# Designing a minibinder against sigma-70

The target is RNA polymerase subunit sigma-70 from Bacillota.

Target sequence: MRKVDKGVIKDEKSIIKDDLIAQLAIKGATQKFYISLVDDYVSLWQIKNNLIEDIEKRGVSVEYNNGGGQKGYKKNDSIAELNKTNAQMLKILSELGLRGADIKSCDIDDEL

Starting binder sequence: GGDDDEEEEQLKAVRAIIKIQDKIQEAFIKGDDKKLSADTIMKIIDEELGKVDDDLSDAVTEVFMGDNFKEYFEIVKEILKDN

Computed backbone of the complex, before any changes:
Amino acid sequence: MRKVDKGVIKDEKSIIKDDLIAQLAIKGATQKFYISLVDDYVSLWQIKNNLIEDIEKRGVSVEYNNGGGQKGYKKNDSIAELNKTNAQMLKILSELGLRGADIKSCDIDDEL
Amino acid sequence: GGDDDEEEEQLKAVRAIIKIQDKIQEAFIKGDDKKLSADTIMKIIDEELGKVDDDLSDAVTEVFMGDNFKEYFEIVKEILKDN
């Protein structure tokens, strides 16, 4: 068995987006700003993967040139950017309320 | 100086933390019938640290609590306070 299209078939980015939209639809959260948040999440997911690839290629310390032909080493900026990207992604997931049942969609905590 | 060994160990620690972060985010997306909780996060961390040796586990702990990943860790703590 061989695949005909290895990179054109529904990729992981599209799967993540469809899953998020489906869960939002179940909750009735269909306003455009929710969809915009999902688009932002998917874009950050791609950025995250690009940053991971850079860290694997260049490591945690990278050579830099200060514009005068001088060379030095500094921490790979992709590590800090990756952490910020993952933090933003997690914040979006929290704002979408995709942790299973929505705590505030029910009267239970008011009565109990 | 012997700085090169520290750099390799830090890269391995970064890889382990990335995997932990991936699994935390996957738990959010799957829509499990359980809410994200401190227990779930500790299980993910313990599972990934159990796959590495003790020296790498110490390096992951240091990096995870360090400035490079502090912002992510603070957001996780904030979400856990809501649960």
């Amino acid at each position: 068995m061989r695949k005909v299209d290895k990179g054109v078939i529904k990729d992981e980015k599209s799967i993540i987006k469809d899953d998020l939209i489906a869960q939002l639809a179940i909750k009735g959260a269909t306003q455009k700003f929710y969809i915009s948040l999902v688009d932002d999440y998917v874009s950050l997911w791609q950025i995250k993967n690009n940053l991971i690839e850079d860290i694997e290629k260049r490591g945690v310390s990278v050579e830099y040139n200060n514009g005068g032909g001088q060379k030095g080493y500094k921490k790979n900026d992709s590590i800090a950017e990756l952490n910020k990207t993952n933090a933003q992604m997690l914040k979006i997931l929290s704002e979408l309320g995709l942790r299973g049942a929505d705590i505030k969609s029910c009267d239970i905590d008011d009565e109990l | 100086g012997g700085d090169d060994d520290e750099e390799e160990e830090q890269l391995k620690a970064v890889r382990a933390i990335i995997k932990i972060q991936d699994k935390i985010q996957e738990a959010f997306i799957k829509g499990d019938d359980k809410k994200l909780s401190a227990d779930t996060i500790m299980k993910i961390i313990d599972e990934e640290l159990g796959k590495v040796d003790d020296d790498l586990s110490d390096a992951v702990t240091e990096v995870f609590m360090g400035d490079n990943f502090k912002e992510y860790f603070e957001i996780v703590k904030e979400i856990l306070k809501d649960n």

All structures here are computed, as is every verdict on whether a replacement strengthens, weakens or maintains binding; none is measured.

## The binder's loop and the helices facing the target

Should we expect K35->L to boost binding? The binder's K35 sits in a loop and only grazes the target's R99.

Result: No, a steep decline is predicted, and the starting design remains the baseline. The mutant has no reliable placement on the target. Leucine may suit an exposed loop poorly, but such a faint contact cannot explain the drop.

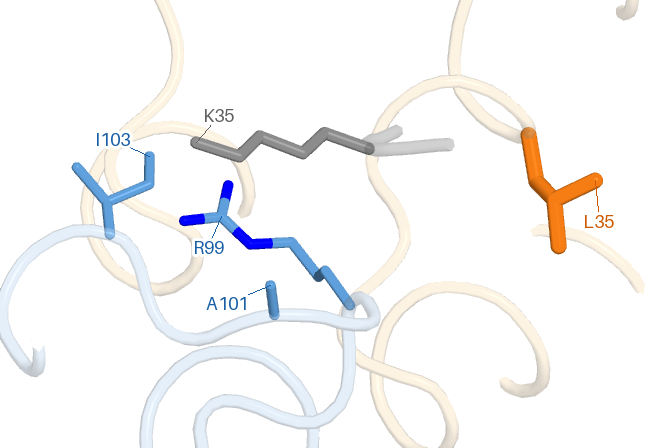
K35->L overlaid on the baseline pose near the target's R99, A101 and I103, with the old side chain gray, the new one orange and target residues blue. In every panel, a dashed line is a polar contact in that particular model; the discussion ignores those that don't recur across predictions.

How does E7->Q stack up against the baseline? E7, early in helix 1, brushes the target's V60 and S61.

Result: Roughly level in predicted binding, so it is not kept. Q7 hydrogen-bonds to the backbone of the target's S61. The negative charge seems dispensable at this edge.

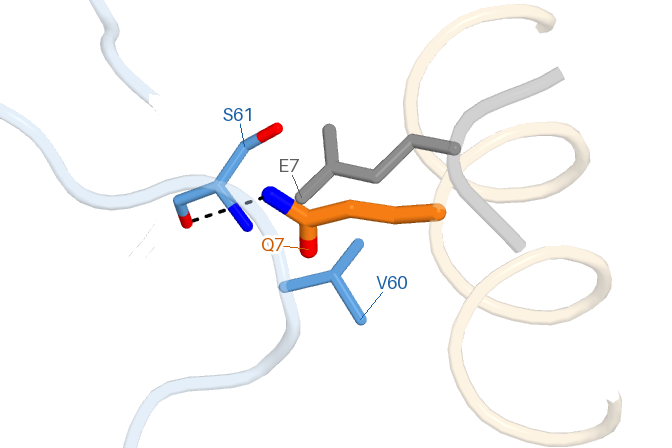
E7->Q with the target's V60 and S61.

Should V76->F be avoided? V76, in helix 3, only just reaches the target's L90.

Result: Not necessarily; it is predicted to be neutral, and the baseline stands. The larger ring still only skims L90, so its bulk apparently adds little. Elsewhere, the binder's Q25 gains contact with the target's M89, while the binder's N83 loses its hydrogen bond to the target's R99.

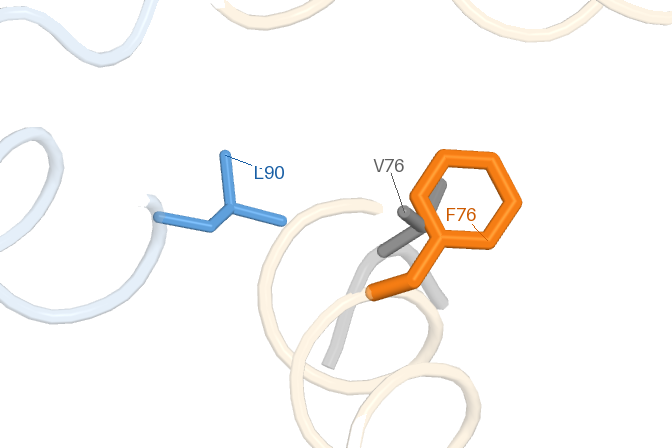
V76->F with the target's L90.

Which way does predicted affinity move with G66->E? G66, in helix 3, has no lasting contact with the target.

Result: Upward, and this mutant becomes the baseline. E66 has no lasting contact either. Glutamate favors a helix more than glycine does, so the gain may come from a steadier fold.

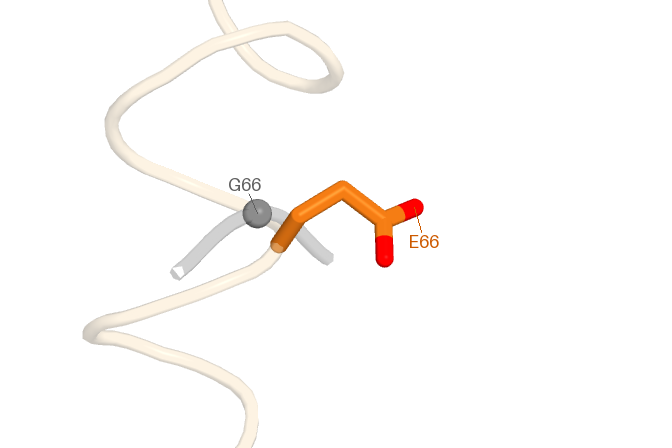
G66->E, with no target residue near enough to draw.

## Around the target's hydrophobic patch

Should we expect Q25->I, M42->Q and I79->L together to boost binding? Q25, in helix 1, rests on the target's L93. M42, in helix 2, makes no regular contact, and I79, in helix 3, lies against the target's L90 and S94.

Result: Yes, a boost is predicted, and all three enter the baseline. I25 meets the target's M89 and L90, while L79 meets L90 and K91 and hydrogen-bonds through its backbone to R99. Q42 stays off the interface, and the binder's V14 picks up the target's V60. Better hydrophobic coverage of L90 is plausible, but no single replacement can be credited.

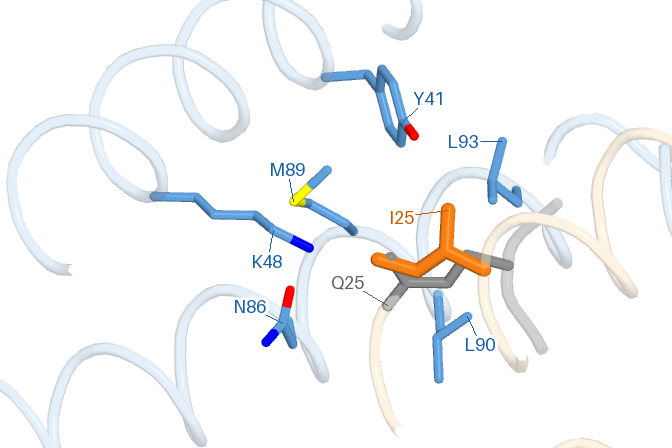
Q25->I among the target's Y41, K48, N86, M89, L90 and L93.

How does I29->K stack up against the baseline? I29, at the end of helix 1, leans on the target's L93.

Result: Ahead of it in predicted binding, so K29 joins the baseline. It keeps the L93 contact, and its backbone hydrogen-bonds to the target's Q23. Lysine may suit this rim because its carbon chain can pack while its charge stays in water. Other contacts shift too, including a new one between the binder's N68 and the target's K75.

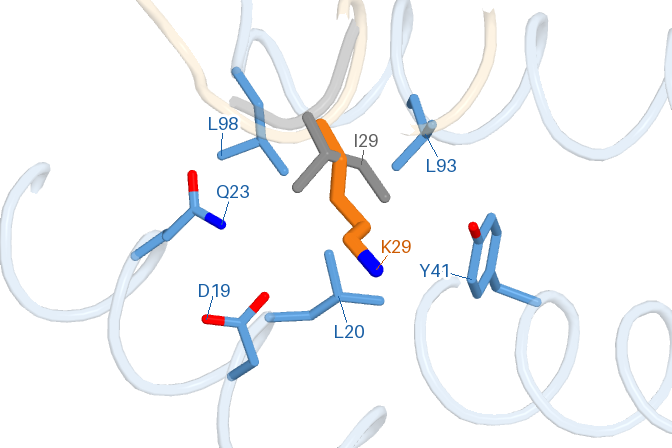
I29->K near the target's D19, L20, Q23, Y41, L93 and L98.

Should the combination D3->L, A16->V and M65->Q be avoided? D3 and A16 in helix 1 and M65 in helix 3 all lack steady target contacts.

Result: Not necessarily; predicted binding is about the same, and none is kept. The new residues also stay clear of the target, which probably explains the tolerance. The binder's E66 gains a salt bridge to the target's K75 and N68 loses contact with it, with no net benefit.

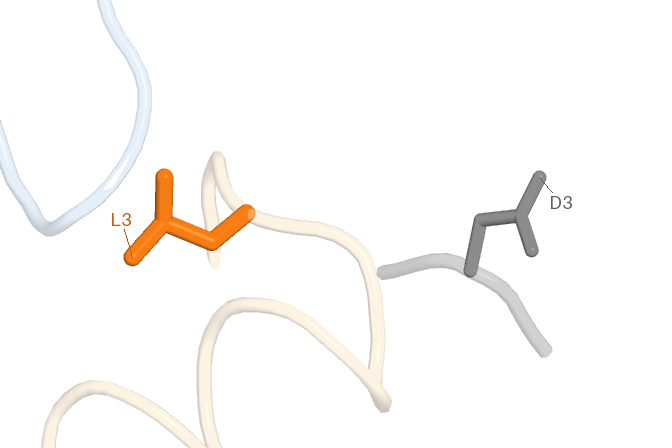
D3->L, with the old binder overlaid on the new pose and no target residue within drawing range.

Which way does predicted affinity move with K12->E? K12, in helix 1, does not consistently touch the target.

Result: Downward, so K12 stays. E12 makes no steady contact either, though both the binder's Y72 and its N83 lose a target contact. Adding negative charge to an already acidic helix may destabilize it, but the contacts give no direct explanation.

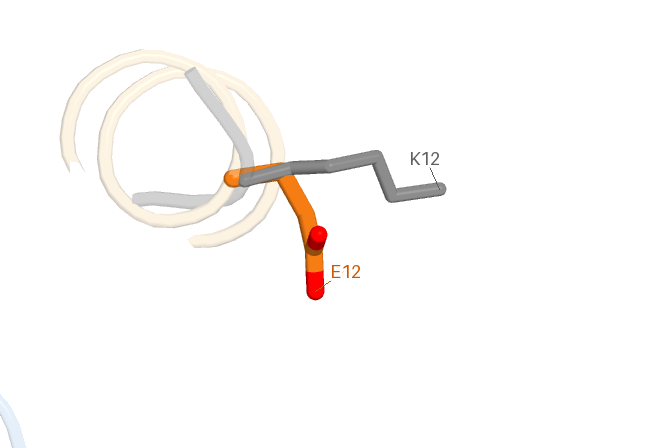
K12->E, with no target residue close enough to show.

Should we expect F69->L, L79->W and L80->V to boost binding? All lie in helix 3. F69 presses on the target's I79 and N83. L79 contacts the target's L90, K91 and R99, and L80 grazes R99.

Result: No, expect a large decline, and the baseline holds. L69 only brushes the target's N83, and V80 loses contact. W79 hydrogen-bonds to the target's S94 and lies against S94 and R99, leaving L90 and K91. Lost hydrophobic packing is a likely cause, though the three effects cannot be separated.

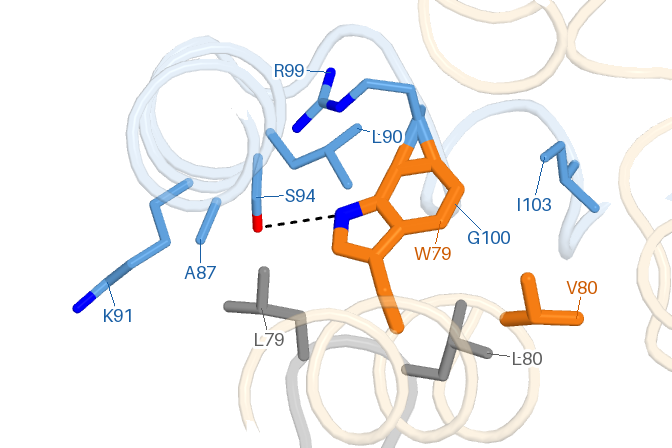
L79->W and L80->V near the target's A87, L90, K91, S94 and R99.

## Along the face of helix 1

How does Q10->E stack up against the baseline? Q10 rests against the target's V60.

Result: Behind it in predicted binding, so Q10 stays. E10 keeps that contact, and both it and the binder's E66 form salt bridges with the target's K75, while N68 loses touch with K75. Exposed salt bridges may not repay the cost of shedding water, but the cause is uncertain.

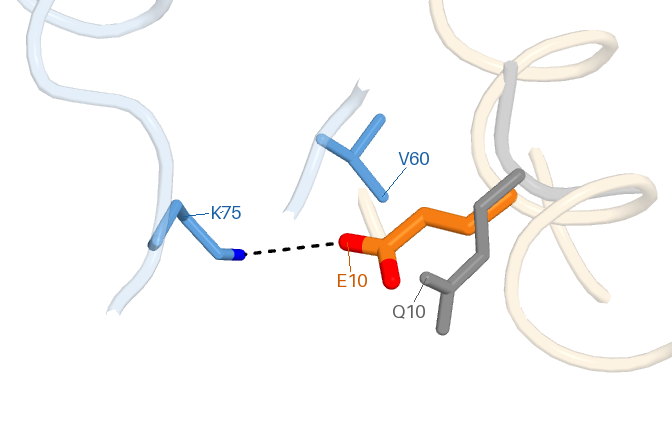
Q10->E with the target's V60 and K75.

Should I18->V be avoided? I18 fits against the target's I52 and L82.

Result: Yes, predicted binding drops, and I18 is retained. Valine, one carbon smaller, scarcely reaches either partner. This hydrophobic spot appears to need isoleucine's extra length.

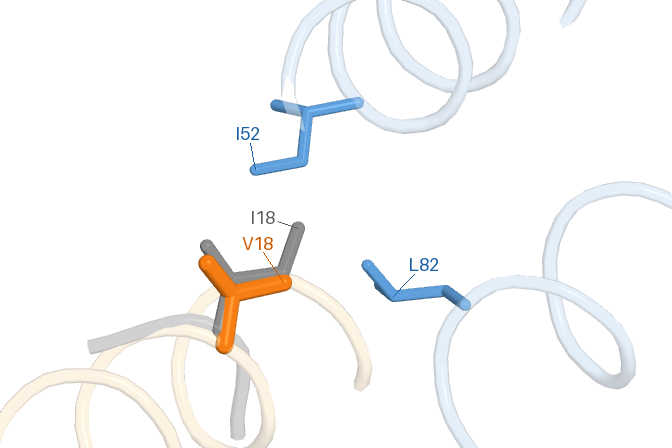
I18->V with the target's I52 and L82.

Which way does predicted affinity move with F28->L? F28 lies against the target's L90, L93 and R99.

Result: Sharply downward, so F28 stays. L28 touches the same three residues, although the binder's N83 loses its hydrogen bond to R99. A broad aromatic ring probably fills this site better and can stack against arginine.

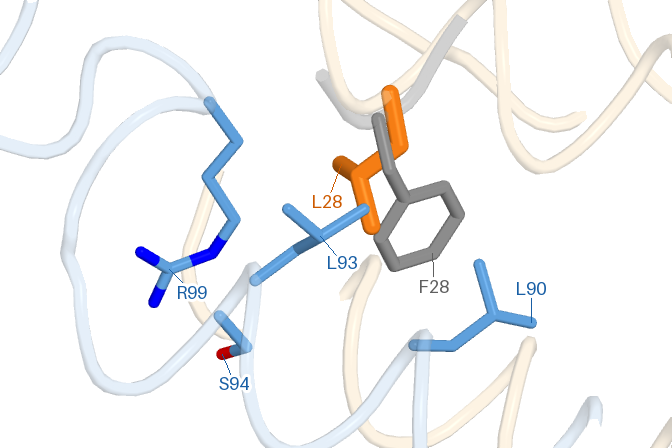
F28->L among the target's L90, L93, S94 and R99.

Should we expect I25->W to boost binding? I25 nestles against the target's M89 and L90.

Result: No, a large decline is predicted, and I25 remains. The model finds no dependable binding arrangement. Tryptophan is probably too bulky for a site that accepts glutamine or isoleucine.

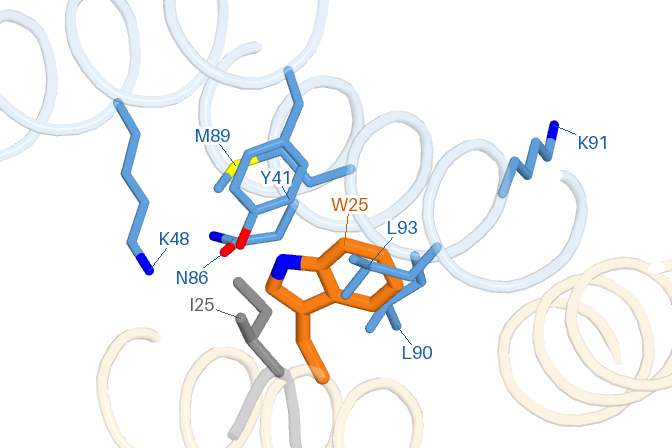
I25->W overlaid on the baseline pose near the target's Y41, K48, N86, M89, L90 and L93.

## The ends and the middle of the interface

How does the mutant with G31->Y, L79->V and N83->D stack up against the baseline? G31, in the loop after helix 1, shares a backbone hydrogen bond with the target's L98. L79 contacts the target's L90, K91 and R99, and the binder's terminal N83 hydrogen-bonds to R99.

Result: Far behind in predicted binding, and it is discarded. No trustworthy pose emerges. Tyrosine may distort a turn that needs glycine, and valine may fall short of L90, but neither is tested alone.

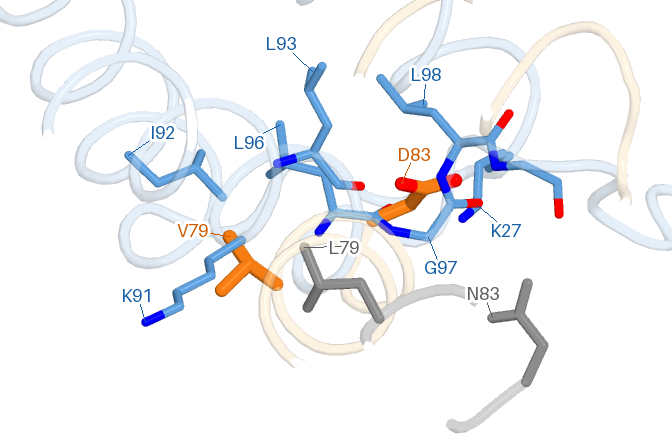
L79->V and N83->D overlaid on the baseline pose near the target's K91, L93, L98 and R99.

Should the combination E7->M, K43->R and T61->I be avoided? E7 now rests on the target's V60, while K43 in helix 2 and T61 in helix 3 make no steady contact.

Result: Yes, predicted binding falls, and the baseline is unchanged. M7 leaves V60 and just brushes the target's S61, while R43 and I61 stay off the interface. Since glutamine was tolerated, position 7 may prefer a polar residue, but the other replacements could be responsible.

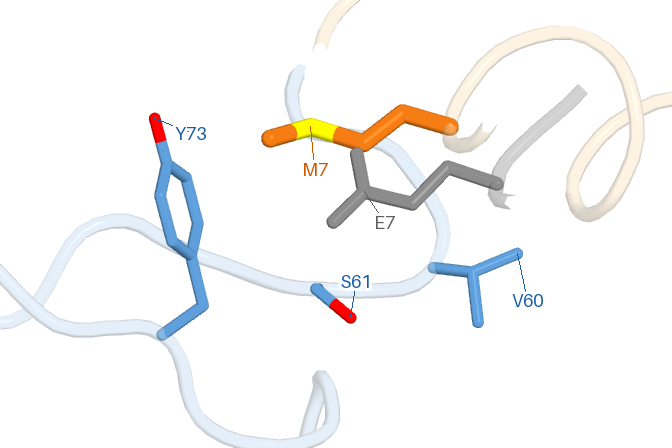
E7->M near the target's V60, S61 and Y73.

Which way does predicted affinity move with R15->Y, Q21->S and I25->S? In helix 1, R15 forms a salt bridge with the target's E56, Q21 hydrogen-bonds to the target's N83 and N86, and I25 contacts M89 and L90.

Result: Steeply downward, so none is kept. The mutant cannot be placed with confidence. Tyrosine lacks the charge and the serines are short, so three anchors probably weaken at once, in unknown proportions.

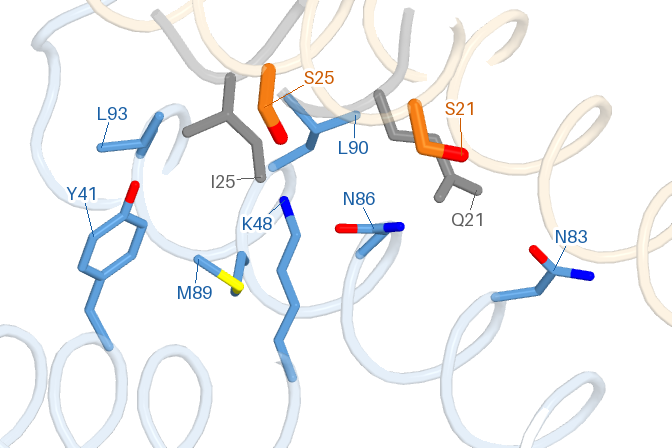
I25->S and Q21->S near the target's K48, N83, N86, M89 and L90.

Should we expect F28->L, L79->E and N83->S to boost binding? F28 and L79 both cover the target's L90, and all three binder residues contact the target's R99.

Result: No, expect a severe decline; the baseline stays. The predicted pose is unreliable. F28->L was very costly alone and may be enough to explain this. A charge beside L90 could add to the damage.

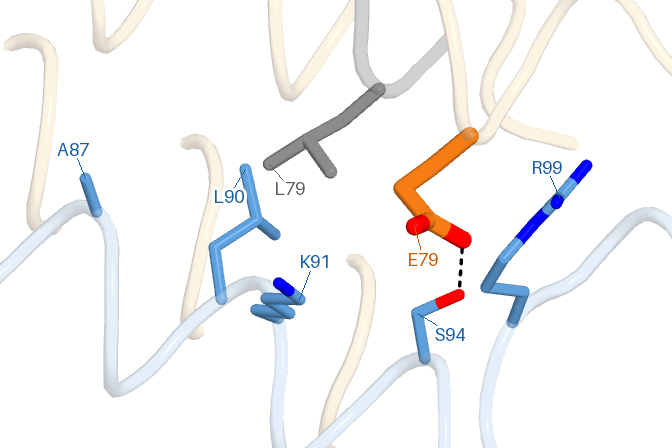
L79->E near the target's A87, L90, K91, S94 and R99.

How does R15->K stack up against the baseline? R15 pairs with the target's E56 in a salt bridge.

Result: Behind it in predicted binding, so R15 stays. K15 touches E56 but no longer forms the bridge. Positive charge alone seems insufficient; arginine's longer reach and forked tip probably matter.

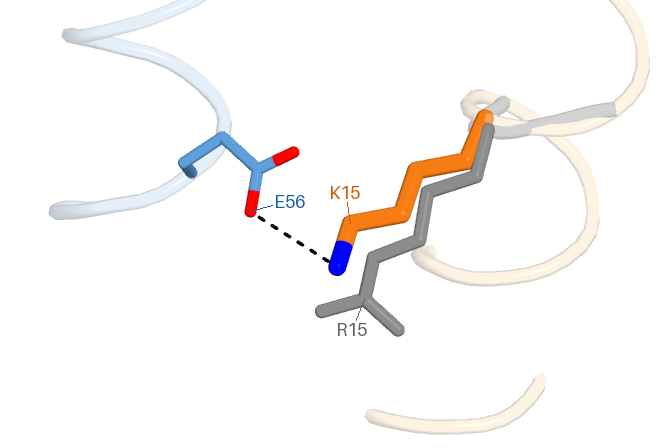
R15->K with the target's E56.

Should L11->T be avoided? L11, in helix 1, sits against the target's V60.

Result: Yes, predicted binding drops heavily, and L11 is retained. T11 only grazes the target's E56, the binder shifts, and its E7 and Q10 also lose V60. Leucine likely anchors this end in a way that small, polar threonine cannot.

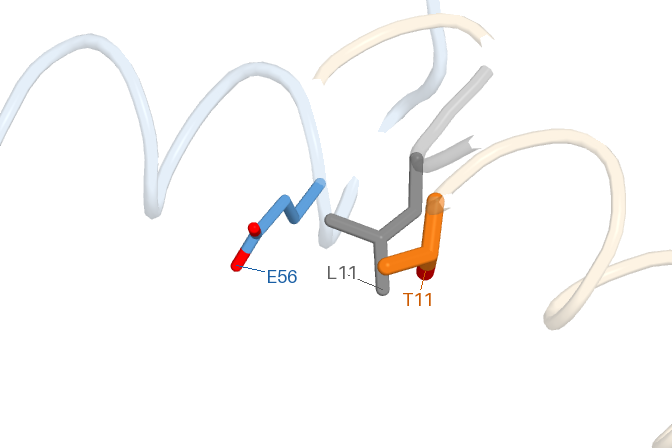
L11->T near the target's E56, with the old binder overlaid on the new pose.

## What the target wants from a binder

The best design carries Q25->I, I29->K, M42->Q, G66->E and I79->L. It is predicted to bind far better than the starting design, with a confidently modelled interface.

Final binder sequence: GGDDDEEEEQLKAVRAIIKIQDKIIEAFKKGDDKKLSADTIQKIIDEELGKVDDDLSDAVTEVFMEDNFKEYFEIVKELLKDN

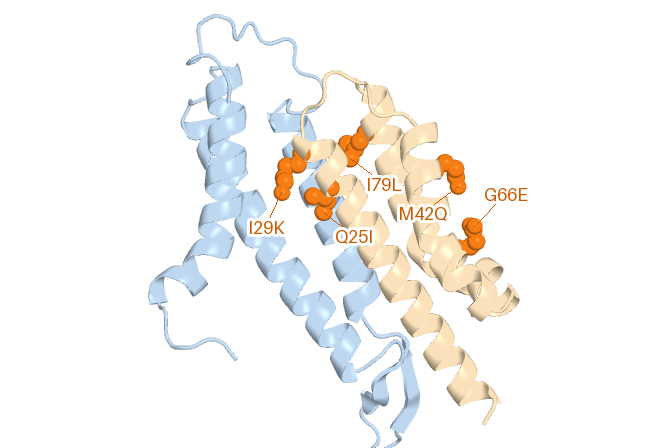
The whole final complex, with the target pale blue, the binder pale orange and side chains that differ from the start as orange spheres.

The predictions favor hydrophobic coverage of the target's M89, L90 and L93. The binder supplies an aromatic F28 and medium-sized aliphatic residues at 25 and 79, supported by I24 and Y72. Earlier in helix 1, they favor leucine at 11 against the target's V60, isoleucine at 18 against I52 and L82, and arginine at 15 for E56.

Polar contacts complete the modelled interface: the binder's Q21 with the target's N83 and N86, D22 with K48, and the backbone of G31 with L98. None of these binder positions was varied alone. Lysine is favored at rim position 29, and glutamate over glycine at 66.

The predictions argue against shrinking L11, I18 or F28, putting tryptophan at 25, glutamate at 10 or 12, lysine at 15, or leucine at 35. A new salt bridge does not guarantee a predicted gain, and residues with little or no target contact can still matter.